# Reading a minibinder interface on a cysteine dioxygenase family protein, one variant at a time

The surface in question is where the target's N-terminal helix meets a set of beta strands, with loops closing the edges. Much of it is greasy: two tryptophans on the helix, a third in a loop, and leucines, valines and a phenylalanine between them. Polar strand residues, exposed backbone and some acidic side chains break it up. The target is a cysteine dioxygenase family protein from Achromobacter, and the binder is a 76-residue helical minibinder.

Target: MRRELGRVDNWLEWLDEDKRKGEEGTYARHLLHASDDGAFAMMFLVWRPGQFSPVHGHKTWCVYKVLAGELTEEFYACAASGGVRRTGQRARRPGDVTTASAGISQIHRLGNGGEGVAISLHVYGVRAAEISTGVNIVMNELS

Starting binder: MSKKLSKEQEKLIKLLEEVFKENPDLANNKIVNDLVLIALEGGTPEEAEKQLKKKYEKASPKEQKIYIKVYEKLKK

The predicted pose of the binder on its target:
């Protein structure tokens, strides 16, 4: 029996099997769709165990959904001394959908603190060409 | 990329493209964020419609016009 109701878990079928294993170094990004007018881009991020983003805000709005595995989202806030300070964390499991506004009002670090590969689907309000120049505003964590 | 989209996924992507084409200054607008959120949550068409109605009810009159257009496109 095929799933015929527009189920979101169908999104993984678009990611080639060889790309679901991730890459050495940092998490992998694979473009799924770039809108014709460049208004948004959809991409898969593939996270091997131990791969984390920088602490960052966003240059544009973004929405992401966890498709497989588990991600840890760490939250940060601006500190009076400059930089950012960690304020908490949350596990993100398959099916969870999270949104973020542009700017530094929501600062986080996303990554895979588990033992299996995790996969998420992200939608950013940028053109595909702009993805490589960054969708994130990288923040310095206080040491 | 795979060429196999569900009919609902294709309709959503096309709808988002049409909304942005008609409203180019919406790129950082909450409406686009809400539409993407609803699409990614993967509910039934009835659940998506219910979520759209909730967003519509909280929206400004300008935003409400866009939500009505989105609803009409979904019903096609």
């Amino acid at each position: 029996m095929r799933r015929e109701l527009g189920r979101v878990d169908n999104w993984l079928e678009w990611l080639d099997e060889d790309k679901r294993k991730g890459e050495e170094g940092t998490y992998a990004r694979h473009l799924l769709h770039a809108s014709d007018d460049g208004a948004f881009a959809m991409m898969f991020l593939v996270w091997r165990p131990g791969q984390f983003s920088p602490v960052h805000g966003h240059k544009t709005w973004c929405v992401y959904k966890v498709l497989a595995g588990e991600l840890t989202e760490e939250f940060y806030a601006c500190a009076a001394s400059g930089g950012v300070r960690r304020t908490g964390q949350r596990a993100r499991r398959p099916g969870d959908v999270t949104t973020a506004s542009a700017g530094i009002s929501q600062i986080h670090r996303l990554g895979n603190g588990g033992e299996g590969v995790a996969i998420s689907l992200h939608v950013y309000g940028v053109r595909a060409a702009e993805i490589s120049t960054g969708v994130n505003i990288v923040m310095n964590e206080l040491s | 990329m795979s060429k196999k989209l569900s009919k609902e996924q294709e309709k959503l992507i096309k709808l988002l493209e049409e909304v942005f084409k008609e409203n180019p200054d919406l790129a950082n607008n909450k409406i686009v964020n809400d539409l993407v959120l609803i699409a990614l949550e993967g509910g039934t068409p009835e659940e998506a419609e219910k979520q759209l109605k909730k967003k519509y009810e909280k929206a400004s009159p300008k935003e409400q016009k866009i939500y009505i257009k989105v609803y009409e496109k979904l019903k096609k």

The structures and the binding outcomes below are all computed, not measured: they are estimates from modeled complexes, and no experiment has tested them. Each variant is compared with the incumbent, the best design so far. At the outset, the model finds no reliable placement for the binder on the target.

## 1. G42Q

The G42Q variant binds the target about equally, probably. Binder residue 42 sits in a loop after the second helix. Glycine has no side chain and glutamine brings a long polar one, but neither version gives a dependable placement, so there are no contacts to reason from. The starting design remains the incumbent.

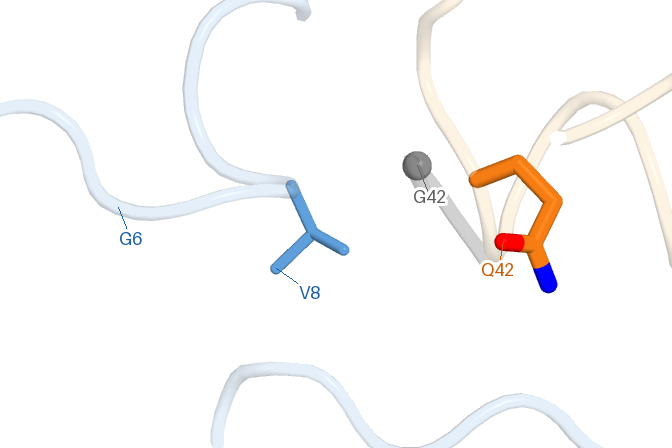
G42Q in close-up, with the old side chain gray, the new one orange and the target's Gly6 and Val8 blue. In every panel, a dashed line is a polar contact in that particular model; the description keeps to bonds found in a majority of the models.

## 2. M1F and I13S

The variant with M1F and I13S binds the target worse, probably. Binder residue 1 is in the leading loop and residue 13 is in the first helix. I13S swaps a greasy side chain for a small polar one, which may hurt, but M1F comes with it and the two can't be separated. Again, no trustworthy contacts exist before or after. The incumbent stays.

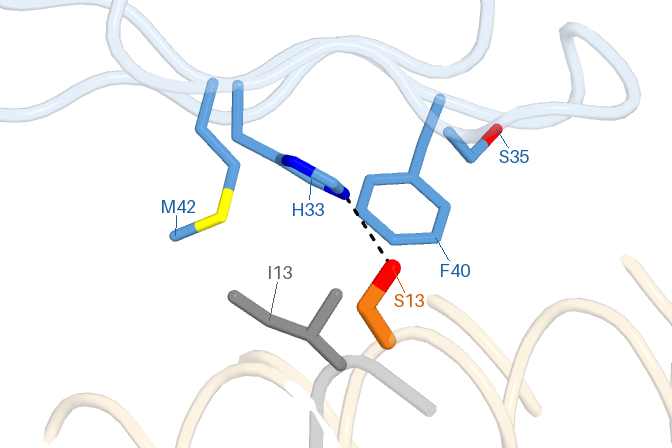
I13S in close-up, with the target's His33, Ser35, Phe40 and Met42.

## 3. N33Q

Predicted effect on affinity, N33Q: strongly beneficial. Residue 33 lies on the binder's second helix. With asparagine there, the binder has no reliable placement; with glutamine, the side chain rests against the target's Trp61. Glutamine keeps the amide and is one carbon longer, so extra reach is a plausible reason. N33Q is carried forward in the new incumbent.

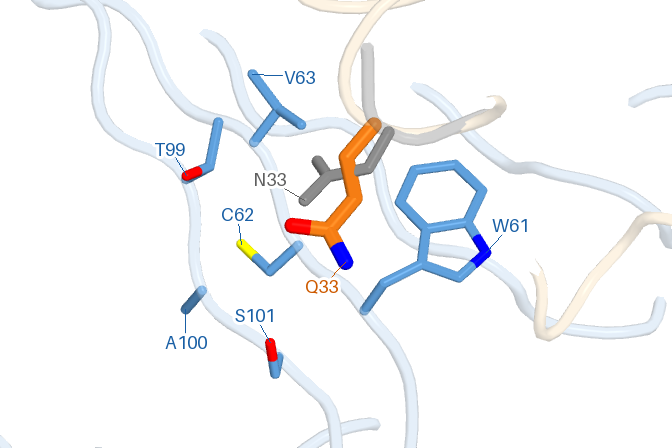
N33Q in close-up, with the target's Trp61, Cys62, Val63, Thr99, Ala100 and Ser101.

## 4. Q9L and K21R

Introducing Q9L and K21R into the binder raises its predicted affinity for the target. Both positions are on the first helix.

Gln9 hydrogen-bonds to the target's Asn10 and lies against its Trp11. Leu9 gives up that bond, keeps Trp11 and adds the target's Leu32. Lys21 only grazes the target's Asp36 and Asp37, whereas Arg21 forms a salt bridge with Asp37. Elsewhere, binder Glu17 gains a hydrogen bond to the target's Ser35, while binder Ile13 loses Met42.

Greasy contact at 9 and opposite charges at 21 both look favorable, but this variant can't say which matters more. Both mutations join the incumbent.

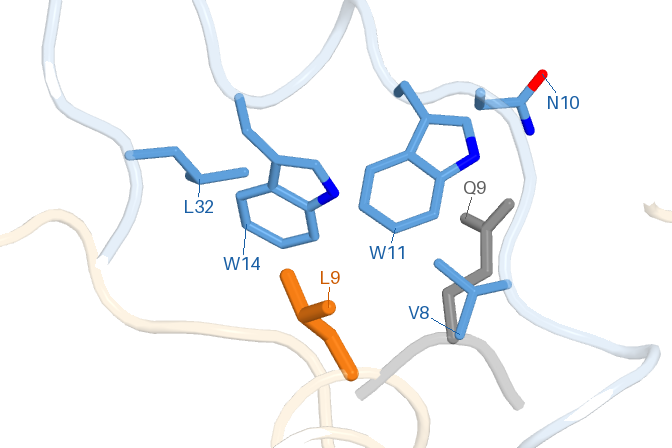
Q9L in close-up, with the target's Val8, Asn10, Trp11, Trp14 and Leu32.

## 5. L5A and V32L

The variant with L5A and V32L binds the target better, probably. On the first helix, Leu5 has only slight contact with the target's Trp14 and Leu32; Ala5 keeps a light touch on Trp14. On the second helix, both Val32 and Leu32 rest on the target's Trp61.

The direct changes are small. Binder Leu15 does gain contact with the target's Glu4 and Leu5, but the contacts don't show which mutation helps. Both are carried forward.

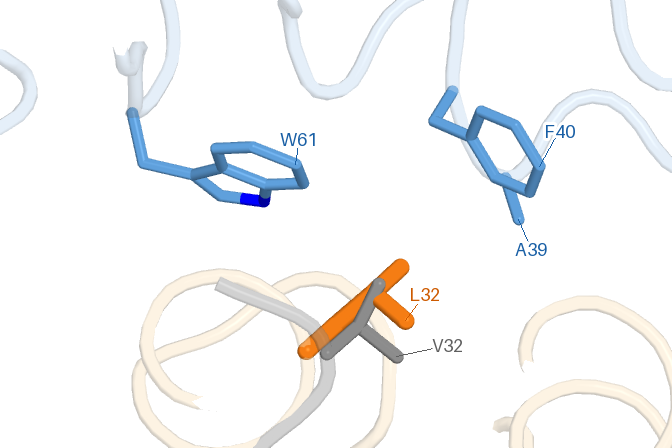
V32L in close-up, with the target's Ala39, Phe40 and Trp61.

## 6. E17D

Predicted effect on affinity, E17D: strongly detrimental. Glu17, on the binder's first helix, hydrogen-bonds to the target's His33 and Ser35 and sits beside Ser35 and Phe40. Asp17 keeps the Ser35 bond and the Phe40 contact but loses His33. Binder Gln33 also loses its bond to the backbone of the target's Cys62.

The charge is unchanged, so the likely problem is aspartate's shorter side chain. The incumbent keeps Glu17.

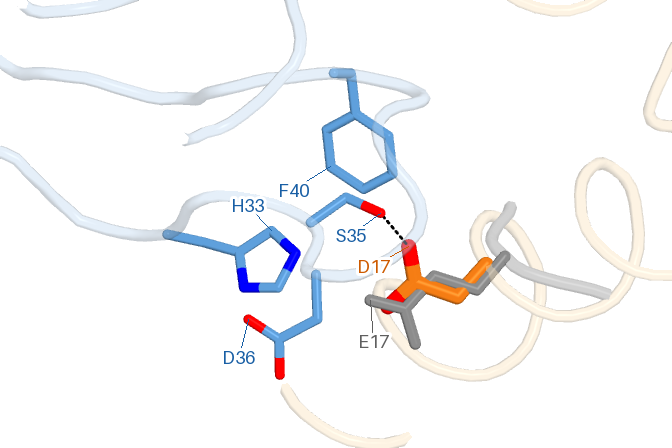
E17D in close-up, with the target's His33, Ser35, Asp36 and Phe40.

## 7. N29T

Introducing N29T into the binder lowers its predicted affinity for the target. Residue 29 is in the loop before the second helix. Asn29 just brushes the target's Trp61, and Thr29 sits against it more fully, so the local change looks like a gain.

The losses are elsewhere: binder Glu17 gives up its hydrogen bond to the target's Ser35 and comes close to Asp36, which has the same charge. That may contribute, though how residue 29 would cause it is unclear. The incumbent stays.

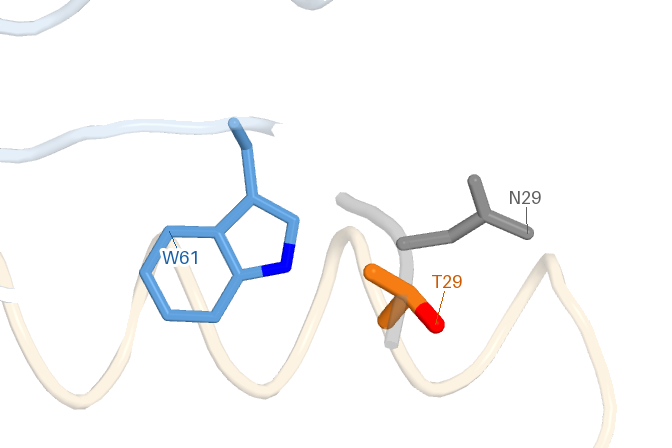
N29T in close-up, with the target's Trp61.

## 8. Q33E and L74Y

The variant with Q33E and L74Y binds the target worse, probably. Gln33 lies on the target's Trp61 and hydrogen-bonds to the backbone of Cys62 and Ala100. Glu33 keeps Trp61 but loses both bonds. On the fourth helix, Leu74 touches the target's Met1, Glu4 and Leu5, while Tyr74 touches Arg3 and Leu5.

Replacing a neutral amide with a charged acid is a reasonable suspect, but L74Y may share the blame. Neither mutation is kept.

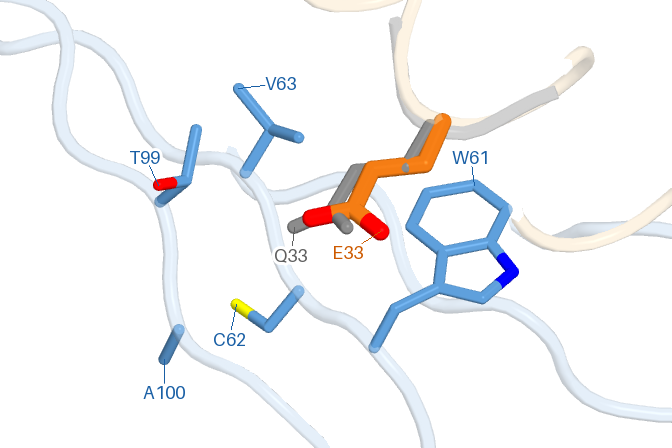
Q33E in close-up, with the target's Trp61, Cys62, Val63, Thr99 and Ala100.

## 9. A39V

Predicted effect on affinity, A39V: detrimental. Binder Ala39, on the second helix, skims the target's Leu5, Gly6 and Val8. Val39 settles against the target's Trp11 instead, while binder Leu12 loses that same tryptophan and binder Leu15 loses the target's Leu5. The bulkier side chain may be displacing better-placed neighbors. The incumbent keeps Ala39.

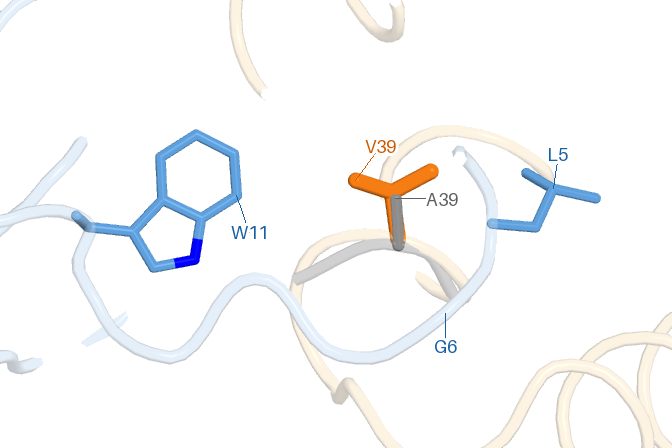
A39V in close-up, with the target's Leu5, Gly6 and Trp11.

## 10. I38K

Introducing I38K into the binder lowers its predicted affinity for the target by a large margin. Ile38, on the second helix, rests on the target's Leu5. With Lys38, the model no longer finds a dependable placement at all. A charged side chain is a poor match for a greasy contact, which probably explains the loss. The incumbent keeps Ile38.

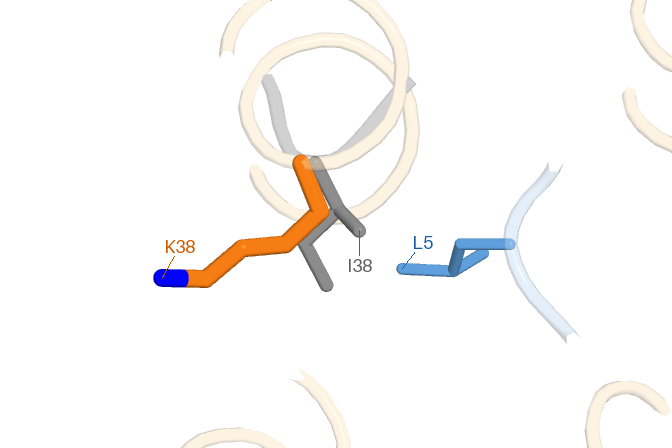
I38K in close-up, with the target's Leu5.

## 11. L9Q

The L9Q variant binds the target worse, probably. This restores the starting residue at position 9, leaving the incumbent's other mutations in place. Leu9 contacts the target's Trp11, Trp14 and Leu32. Gln9 keeps both tryptophans, adds Val8 and hydrogen-bonds to Asn10, side chain and backbone, but loses Leu32.

The new polar bonds evidently don't make up for the leucine in the model, perhaps because these surroundings are mostly greasy. Leu9 stays in the incumbent.

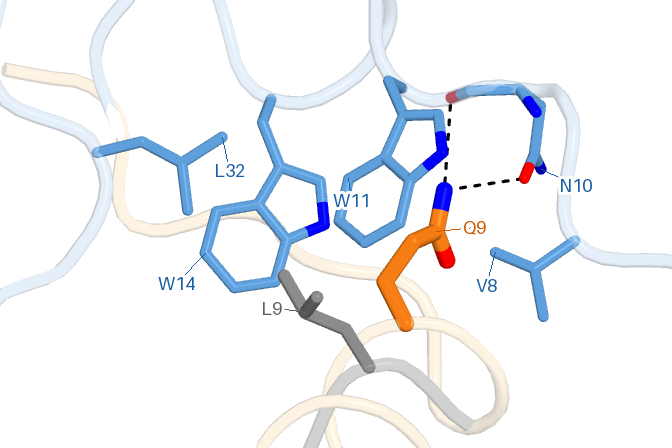
L9Q in close-up, with the target's Val8, Asn10, Trp11, Trp14 and Leu32.

## 12. S6L and E8W

Predicted effect on affinity, S6L with E8W: strongly detrimental. Both positions are on the first helix. Residue 6 touches the target's Trp14 as serine and as leucine. Glu8 sits against the target's Arg7, an oppositely charged partner, while Trp8 has no lasting contact.

The whole binder also moves: binder Leu9 loses the target's Leu32, and binder Leu12 loses Trp11. Added bulk may force the shift, but the two mutations can't be told apart. The incumbent is unchanged.

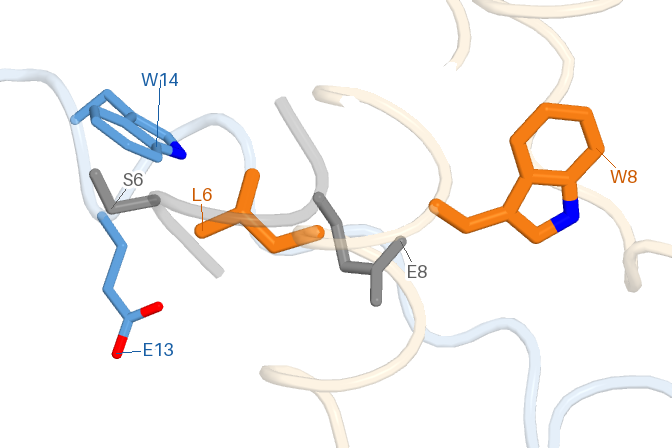
S6L and E8W in close-up, the old binder laid onto the new pose, with the target's Glu13 and Trp14.

## 13. E41F

Introducing E41F into the binder lowers its predicted affinity for the target by a large margin. Glu41, near the end of the second helix, touches only the target's Val97. Phe41 reaches Trp11, Val63, Lys65, Val97, Leu121 and Val123.

That looks like a richer contact, yet the prediction goes firmly the other way. Binder Leu9 loses the target's Leu32 and binder Leu12 loses Trp11, but these losses don't clearly account for so large a drop. The incumbent keeps Glu41.

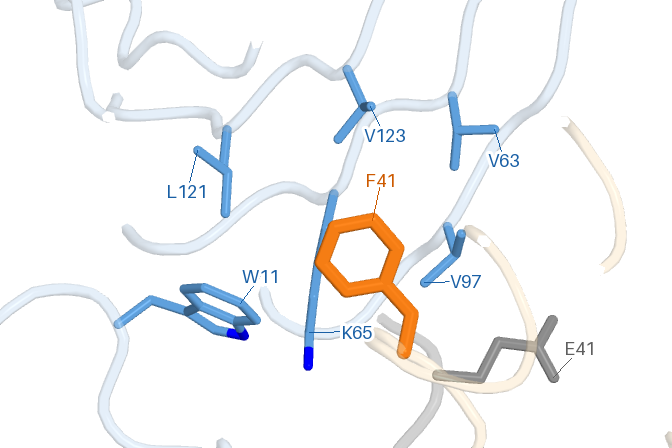
E41F in close-up, with the target's Trp11, Val63, Lys65, Val97, Leu121 and Val123.

## 14. M1A

The M1A variant binds the target about equally, probably. Met1 and Ala1 both lie against the target's Trp14, so the smaller side chain seems to be enough here. A few contacts shift elsewhere, with no clear net effect. The incumbent keeps Met1.

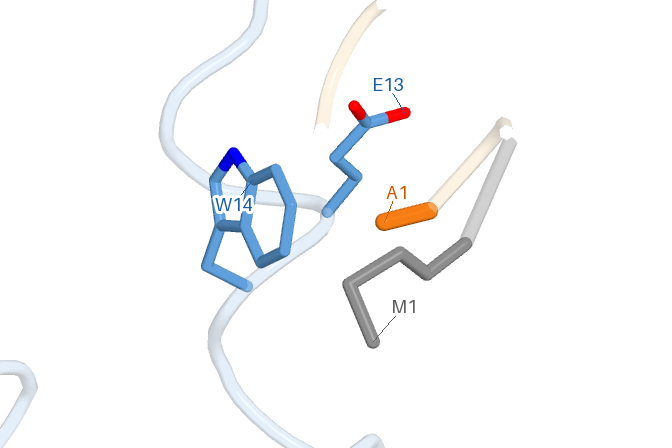
M1A in close-up, with the target's Glu13 and Trp14.

## 15. A27K

Predicted effect on affinity, A27K: beneficial. Residue 27 is in the loop between the first two helices. Ala27 makes no lasting contact. Lys27 rests on the target's Ala102, and its backbone hydrogen-bonds with the backbone of Trp61.

The longer side chain plausibly helps by reaching a surface that alanine misses. Binder Arg21 loses some contact with the target's Asp37 along the way. A27K joins the incumbent.

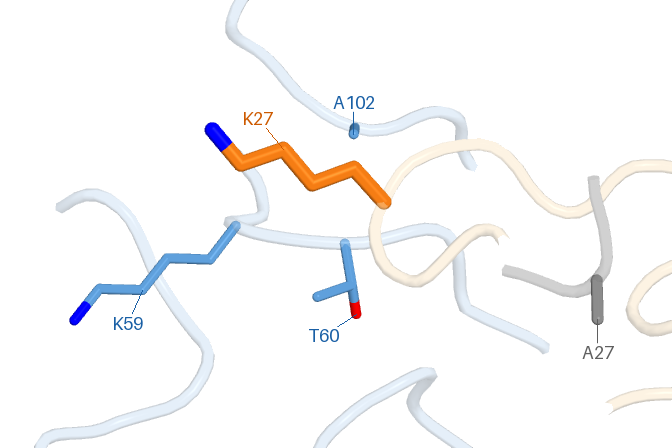
A27K in close-up, the old binder laid onto the new pose, with the target's Lys59, Thr60 and Ala102.

## 16. E17D

Introducing E17D into the binder, now alongside Lys27, lowers its predicted affinity for the target by a large margin. Glu17 hydrogen-bonds to the target's His33 and Ser35 and sits against Gly38 and Phe40. Asp17 keeps the His33 bond and touches Ser35, but loses the Ser35 bond, Gly38 and Phe40.

In the earlier background the aspartate kept Ser35 and lost His33. Either way it holds only one of the two bonds, consistent with a side chain that is too short. Glu17 stays.

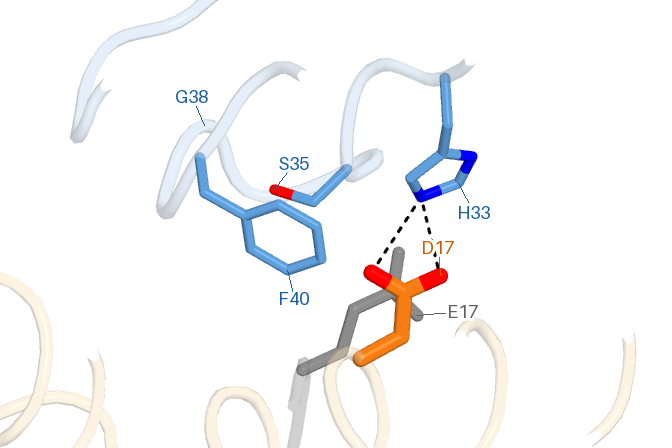
E17D in close-up, with the target's His33, Ser35, Gly38 and Phe40.

## The best design

The best design overall is the incumbent from the A27K variant. It carries L5A, Q9L, K21R, A27K, V32L and N33Q, and it is predicted to bind far better than the starting design, with a confidently modeled interface.

Final binder: MSKKASKELEKLIKLLEEVFRENPDLKNNKILQDLVLIALEGGTPEEAEKQLKKKYEKASPKEQKIYIKVYEKLKK

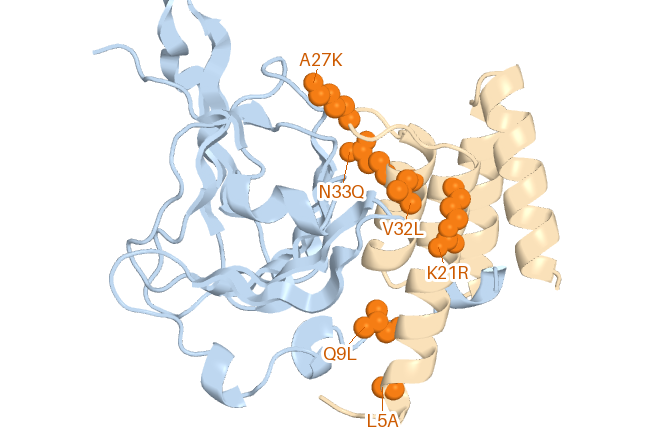
The whole final complex, with the target pale blue, the binder pale orange and the side chains that differ from the start as orange spheres.

## What this target wants from a binder

The predictions favor a greasy first helix against the target's Trp11, Trp14 and Leu32. Leucine at binder position 9 is the best-supported choice there, since going back to glutamine is predicted to cost affinity even with new hydrogen bonds. On the second helix, Ile38 should stay greasy against the target's Leu5; lysine there is predicted to be very costly.

Position 17 favors an acid with glutamate's length, because aspartate is predicted to be far worse in both backgrounds. Position 33 favors glutamine, long enough to lie on Trp61 and bond to the backbone of Cys62 and Ala100. Asparagine is predicted to be far weaker; glutamate also looks unfavorable, though it was only modeled together with L74Y.

At the edges, lysine at 27 is favored. Arginine at 21 pairs sensibly with the target's Asp37, but its own contribution is never isolated, nor are those of Ala5 and Leu32.

The main thing to avoid is adding bulk just because it creates contacts. A39V, N29T and E41F all gain contact at the mutated residue, and all are predicted to bind worse. Position 1 looks more forgiving, at least toward alanine.